The target is a nicotinamide-nucleotide amidohydrolase family protein from Actinomycetota.

Target sequence: MSALLILDHLRASGRKLIFAESLTGGLLADAFIQVPGSSDVVLGSEVTYASELKVALLGVDEDVLAEHGAVSAEVANAMAHGVYAVGLAAADLEPDQLLALATTGNAGPEGEPIGRVFIALTDGSKKKVREFAFDGSRQEIRTQSVTAAVELLREHLAL

Starting minibinder sequence: MDEEILEKLEEYFERAKELGDYDLASMIRALELMLLYPEDMEHKSDKEYKKFIKSVKKNVRDIGKELEEIEEKR

Structure prediction before any mutation:
């Protein structure tokens, strides 16, 4: 339901959607792609699970990554902005025609703290990043991350 | 490959890092990567390639304006 409302709204305003995913592994994009007709709006997703791919594909600064780690507000914002630039250039879009979301976090079972997730959004003029502390299994943390990202987007669009 | 675009992107990257704007730095570097590894460029018509380069140049110009605005507010 939320994905359909978002897709209908973005389609009506001529805007596109692009993702940069780490822990969610494609699940965020899938939440939208599963809706028939989503190709009018969704450009795709860059799944940069390994940190070196965040650098190599999204232009995340190596020093920022080294200083703050992959699970950080700084890296989440960098991921969102990198994939935003990719989408604008690849699809020949104006800055106000694209929104980007990024997810990065620790789904466990190793690392500290487990369940810490950052979700970033940019529309080219405004940016938002939110930190979450999710409970549960690896799969539950990944699923909660998708739900939170969809909700962040709904709030941004005032839907 | 358009060396002038890459030189401008490197200049902008240095300025973004100096400002501590790593979001903008990521955008700049992502554009550089697209220009350095244009895997689909070999299959594009002249028209498609020109359209892509025009899109990149537009992005570079917008980034330059954003940098100027940020620097003027400091």

All structures and binding effects described here were computed, not measured.

## Mutant 1

Given S26A and M27A, the binder was predicted to bind far worse. On its helix 2, S26 had hydrogen-bonded to the backbone of target L58, G59 and A78, while M27 lay against target H81, Y84 and A85. The mutant had no reliable docked structure. Trimming both neighbors with no compensation elsewhere may have cost too much. The starting design remained the incumbent, the best so far.

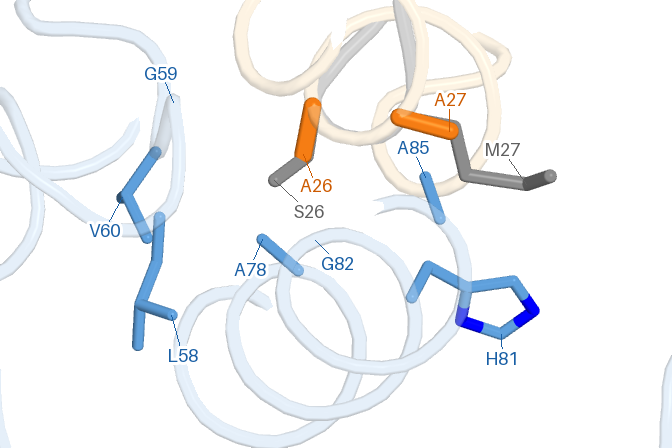
S26A and M27A are overlaid on the earlier pose near target G59, A78 and H81, with old side chains gray, new ones orange and target residues blue. Only one of the repeated predictions is pictured each time, with dashes for its possible hydrogen bonds; the text counts only contacts that most of the models share.

## Mutant 2

After M27A and D62F, the binder was predicted to bind tighter. A27 only grazed target H81, G82 and A85. On binder helix 4, however, F62 rested against target P95, which D62 had hardly reached. An aromatic ring suits proline's nonpolar surface and may have outweighed the lost methionine. Both replacements entered the incumbent.

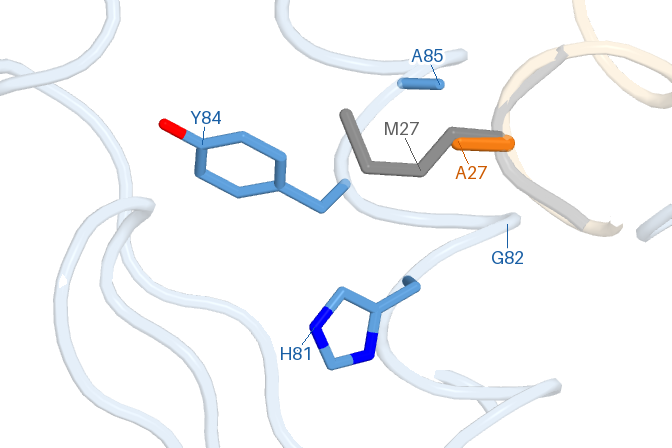
M27A is shown beside target H81, G82, Y84 and A85.

## Mutant 3

With R29W and S55N, predicted binding fell sharply. Binder R29 had lain against target G59, and binder S55 had hydrogen-bonded to target D92 and the backbone of A89. No dependable pose emerged. Either the rigid tryptophan or the larger asparagine might have crowded these close approaches. Neither was kept.

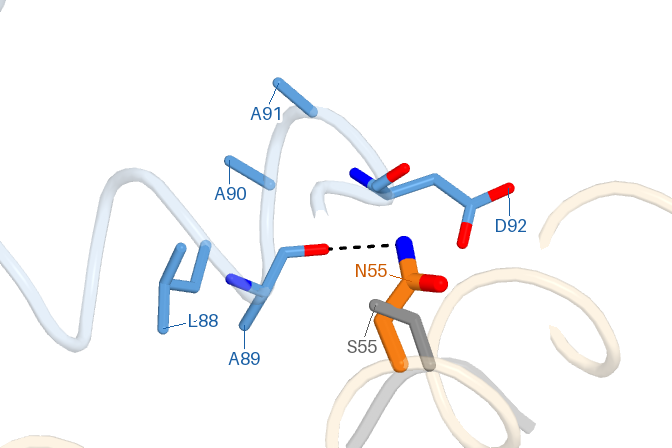
S55N is shown near target L88, A89 and D92.

## Mutant 4

A27H and S55Y came next, and predicted affinity worsened greatly. Rings replaced small binder side chains facing target H81 and A85 at position 27, and target A89 and D92 at position 55. The mutant could not be placed with confidence. A second setback with a larger residue at 55 suggested limited room, though histidine could also have been responsible. The incumbent stood.

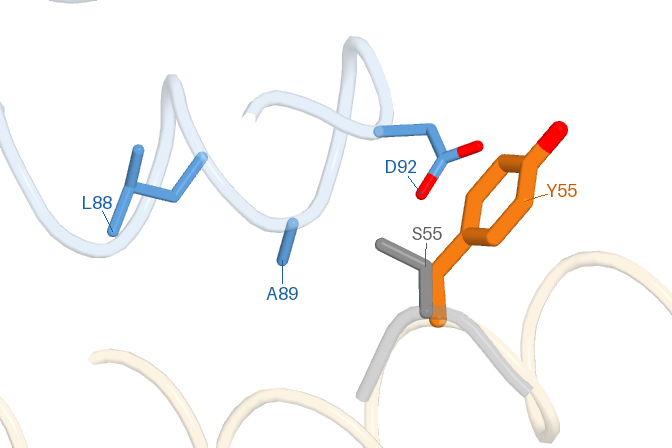
S55Y is shown near target L88, A89 and D92.

## Mutant 5

The binder was changed by K17R and S26A, and predicted binding was enhanced. On helix 1, R17 preserved the salt bridges to target D61 and D63, carboxylates well suited to its broad guanidinium group. A26 gave up a hydrogen bond to target G59 but stayed against A78. Binder D23 gained a hydrogen bond to that alanine's backbone, and binder N59 met target A89.

Both replacements were carried forward. The incumbent now contained the two alanines of mutant 1, so their effect evidently depended on context.

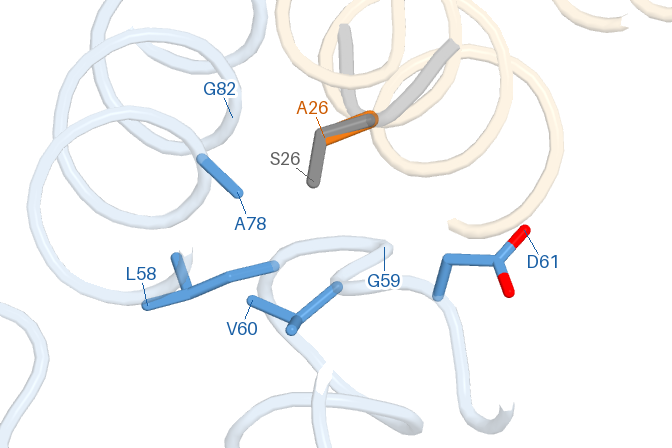
S26A is shown near target L58, G59 and A78.

## Mutant 6

Given R17K, M34L and M41D, the binder was expected to bind worse. K17 paired with target D61 but lost D63. Binder M34 had nestled against target V86, A89 and A90, whereas the shorter, branched leucine merely brushed V86 and A89. Binder position 41 made no lasting contact either way. Poorer nonpolar packing was a plausible cause, though not an isolated one. The mutant was discarded.

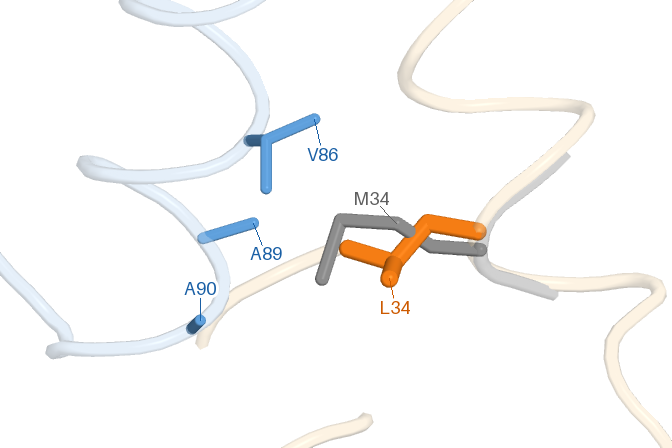
M34L is shown facing target V86, A89 and A90.

## Mutant 7

After M34Y and H43S, the binder was predicted to bind much more loosely, and no credible complex was obtained. H43, on binder helix 3, had made no persistent target contact. Suspicion therefore fell on the tyrosine, perhaps too wide and stiff to follow target V86, A89 and A90 as methionine had. The incumbent was retained.

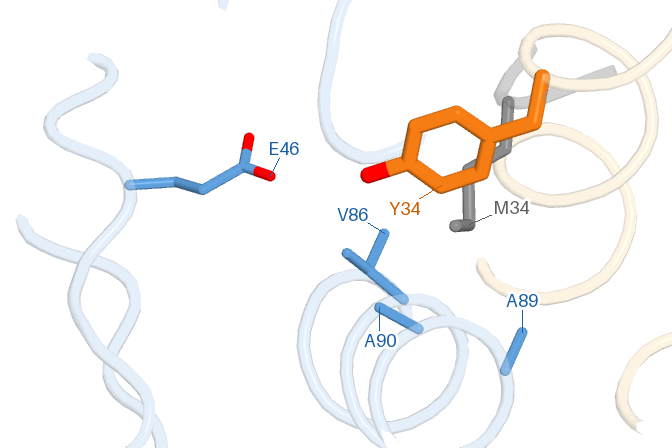
M34Y is overlaid on the earlier pose near target E46, V86, A89 and A90.

## Mutant 8

With V56A and E66K, predicted binding was greatly reduced, and the pose became uncertain. Neither residue of binder helix 4 had steadily touched the target, so the contacts did not explain the result. An effect on the binder's own packing or charge was possible. Both replacements were dropped.

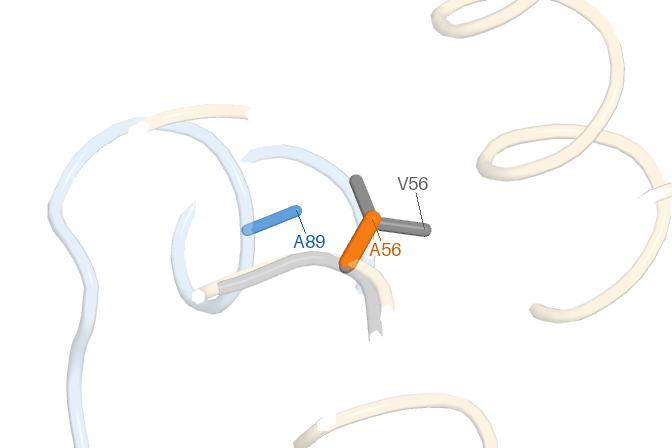
V56A is overlaid on the earlier pose near target A89.

## Mutant 9

L33N, Y37R and K65R were introduced, and predicted affinity improved. Binder L33 had leaned on target A56; N33 instead hydrogen-bonded to its backbone, a natural partner for an amide. R37, in a binder loop, lightly touched target L57, where tyrosine had made no steady contact. Binder position 65 stayed off the interface.

Binder S55 also gained a backbone hydrogen bond with target L88, while binder N59 lost target A89. The credit could not be divided, and all three replacements joined the incumbent.

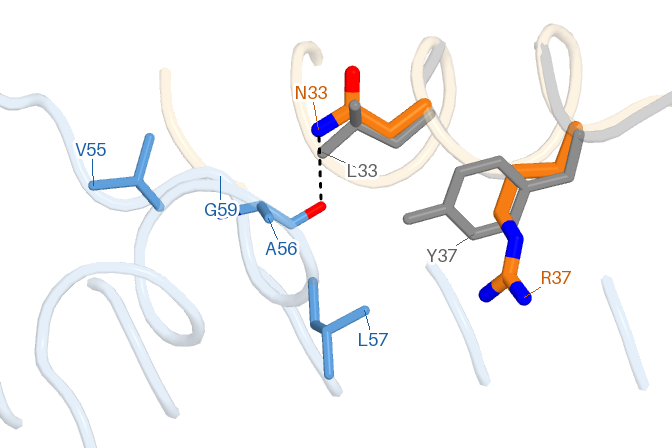
L33N and Y37R are shown near target V55, A56 and L57.

## Mutant 10

The binder was changed by E72A, with essentially no net effect on predicted binding. Neither side chain engaged the target from this position near the end of helix 4, so its charge appeared dispensable. The incumbent kept E72.

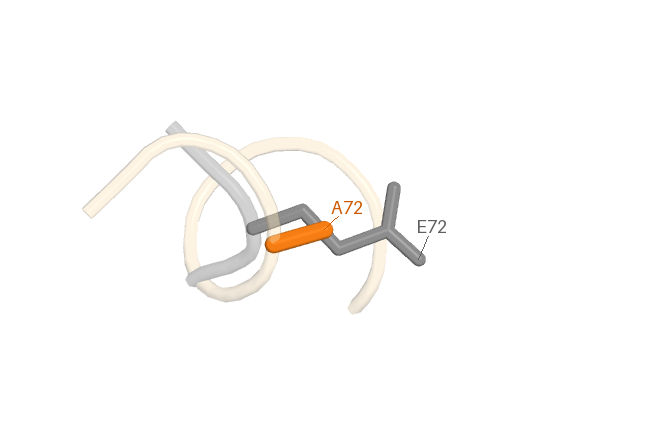
E72A is shown with no target residue close enough to draw.

## Mutant 11

Given R17K and N33G, the binder was predicted to bind about the same. This time K17 reached both target D61 and D63. G33 lost the hydrogen bond to target A56, while binder A26 gained contact with target G59. Unless the changes offset each other, neither arginine nor asparagine was essential. The incumbent was unchanged.

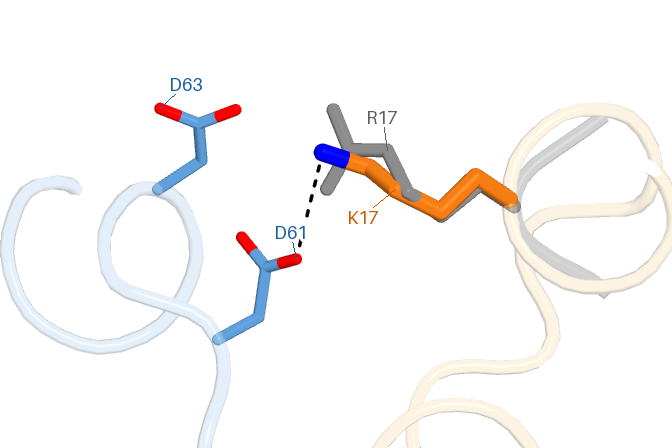
R17K is shown beside target D61 and D63.

## Mutant 12

After N59A, the binder was expected to bind tighter. Like the asparagine, binder A59 sat against target L88, but it offered leucine a purely nonpolar partner. Binder F62 gained contacts with target Y84 and G124, although binder S55 lost its hydrogen bonds to target L88 and D92. The smaller residue may have let helix 4 settle into better packing. This mutant became the incumbent.

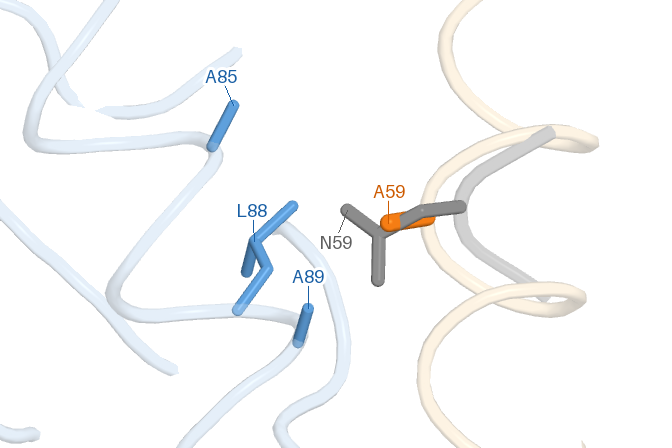
N59A is shown near target A85, L88 and A89.

## Mutant 13

With A26D, M34E and K58E, predicted binding dropped steeply, leaving no trustworthy pose. Carboxylates replaced the binder's nonpolar contacts with target A78 and with V86, A89 and A90. Binder K58 had formed salt bridges with target D92 and E94, which glutamate would tend to repel. Any of the three could have been damaging, and none was kept.

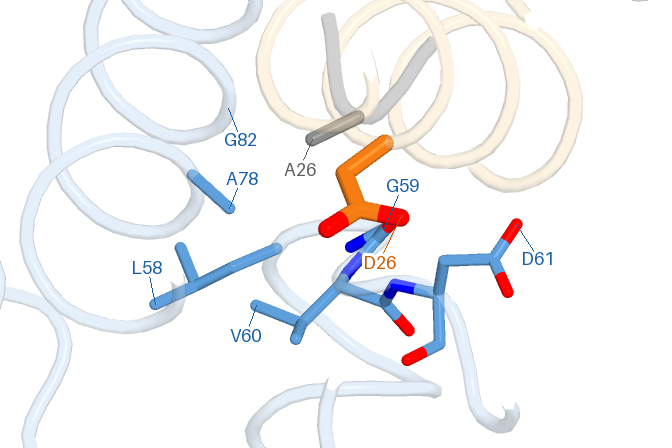
A26D is overlaid on the earlier pose near target G59, D61 and A78.

## Mutant 14

E32H and S55A were tried, and predicted affinity was roughly maintained. Binder position 32 had no regular target partner before or after. A55 lost the hydrogen bond to target A89 but still touched D92, and binder R29 gained a salt bridge with target E62, which might have compensated. The incumbent stayed.

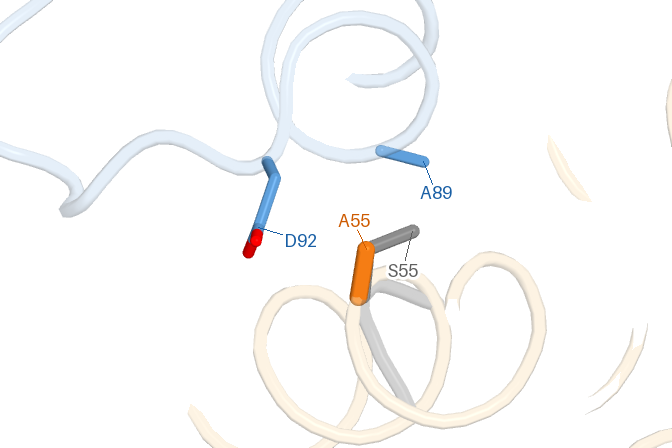
S55A is shown beside target A89 and D92.

## Mutant 15

The binder was changed by R17T, A30Q and R37F, and predicted binding was impaired. Short, neutral T17 lost target D61 and D63, and F37 lost arginine's faint contacts with target A56 and L57. Q30 kept alanine's packing on target L58 and G82, adding V86 and backbone hydrogen bonds to L57 and G59.

Nearby, binder A26 met target G59 as binder R29 left it, and binder N33 lost its bond to target A56. The missing salt bridges may have outweighed the gains, or glutamine may have displaced its neighbors. The mutant was set aside.

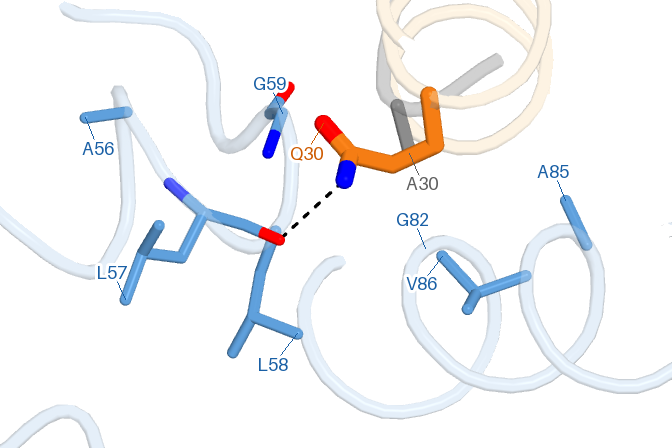
A30Q is shown among target L57, L58, G59, G82 and V86.

## Mutant 16

Given A27D, the binder was expected to bind far worse. Alanine had only skimmed target H81, G82 and A85, whereas aspartate pressed against H81 and A85 and hydrogen-bonded to the histidine. That bond probably could not repay the cost of stripping water from a carboxylate at a site that had accepted methionine and alanine. The incumbent kept A27.

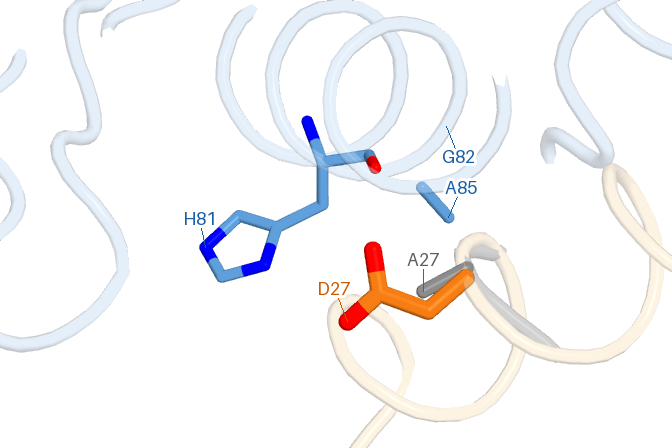
A27D is shown beside target H81, G82 and A85.

## Mutant 17

After R29K, the binder was predicted to bind much as before. Lysine lay against target G59 just as arginine had, suggesting that either long, flexible side chain could cover this loop. R29 was retained.

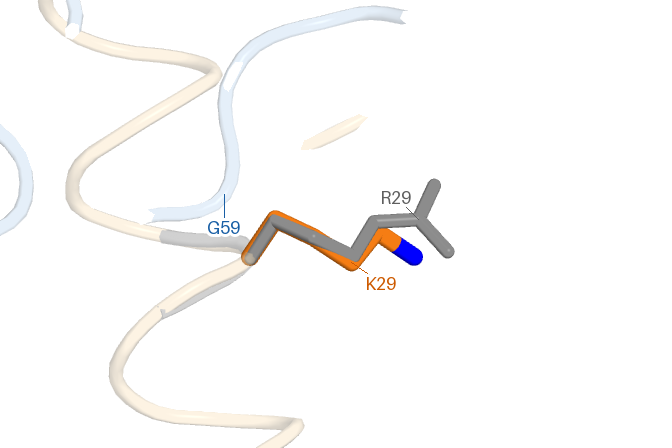
R29K is shown against target G59.

## Mutant 18

With S55A alone, predicted binding was about unchanged. Binder A55 exchanged the hydrogen bond to target A89 for packing against it and still touched D92. Read alongside mutants 3 and 4, this suggested that small size mattered more than the hydroxyl. The incumbent kept serine.

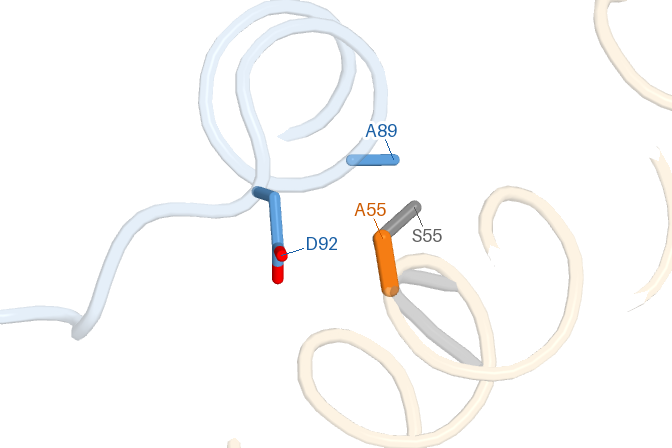
S55A is shown near target A89 and D92.

## Mutant 19

R29K and E72A were combined, and predicted affinity held about level. Binder K29 still covered target G59, and A72 remained clear of the target. The replacements appeared as neutral together as apart, and neither was adopted.

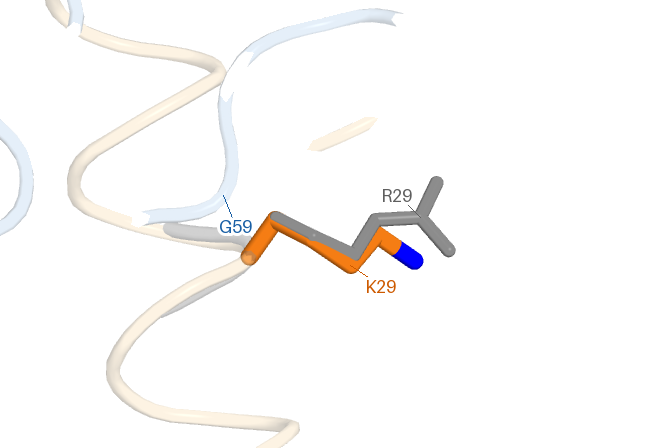
R29K is shown next to target G59.

## The resulting design

The best design was mutant 12, carrying K17R, S26A, M27A, L33N, Y37R, N59A, D62F and K65R. It had a confidently modelled interface and was predicted to bind far better than the start.

Final sequence: MDEEILEKLEEYFERARELGDYDLAAAIRALENMLLRPEDMEHKSDKEYKKFIKSVKKAVRFIGRELEEIEEKR

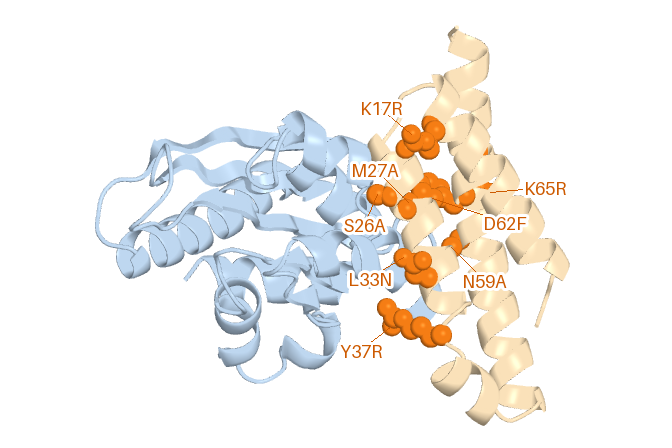
The whole final complex is shown with the target pale blue, the binder pale orange and side chains that differ from the start as orange spheres.

The predictions favored a largely nonpolar center on binder helix 2: alanine at 26, 27 and 30 facing target A78, H81, G82 and L58, with L31 on target A85 and flexible M34 over target V86, A89 and A90. On helix 4, they favored serine or alanine at 55, alanine at 59 against target L88, and phenylalanine at 62 against target Y84, P95 and G124.

Around this center, the favored designs matched charges. Arginine or lysine at binder position 17 met target D61 and D63, binder K58 met target D92 and E94, and binder D23 met target K127. Binder Y22, never varied, covered target D61 and V64. Arginine or lysine served at 29, and the backbone hydrogen bonding of N33 appeared optional.

The predictions argued most directly against aspartate at binder position 27. On the weaker evidence of combined replacements, they also disfavored larger residues at 55, substitutes for M34, acids at 26 or 58, loss of the charge at 17, and V56A paired with E66K. Added hydrogen bonds alone did not ensure better predicted binding.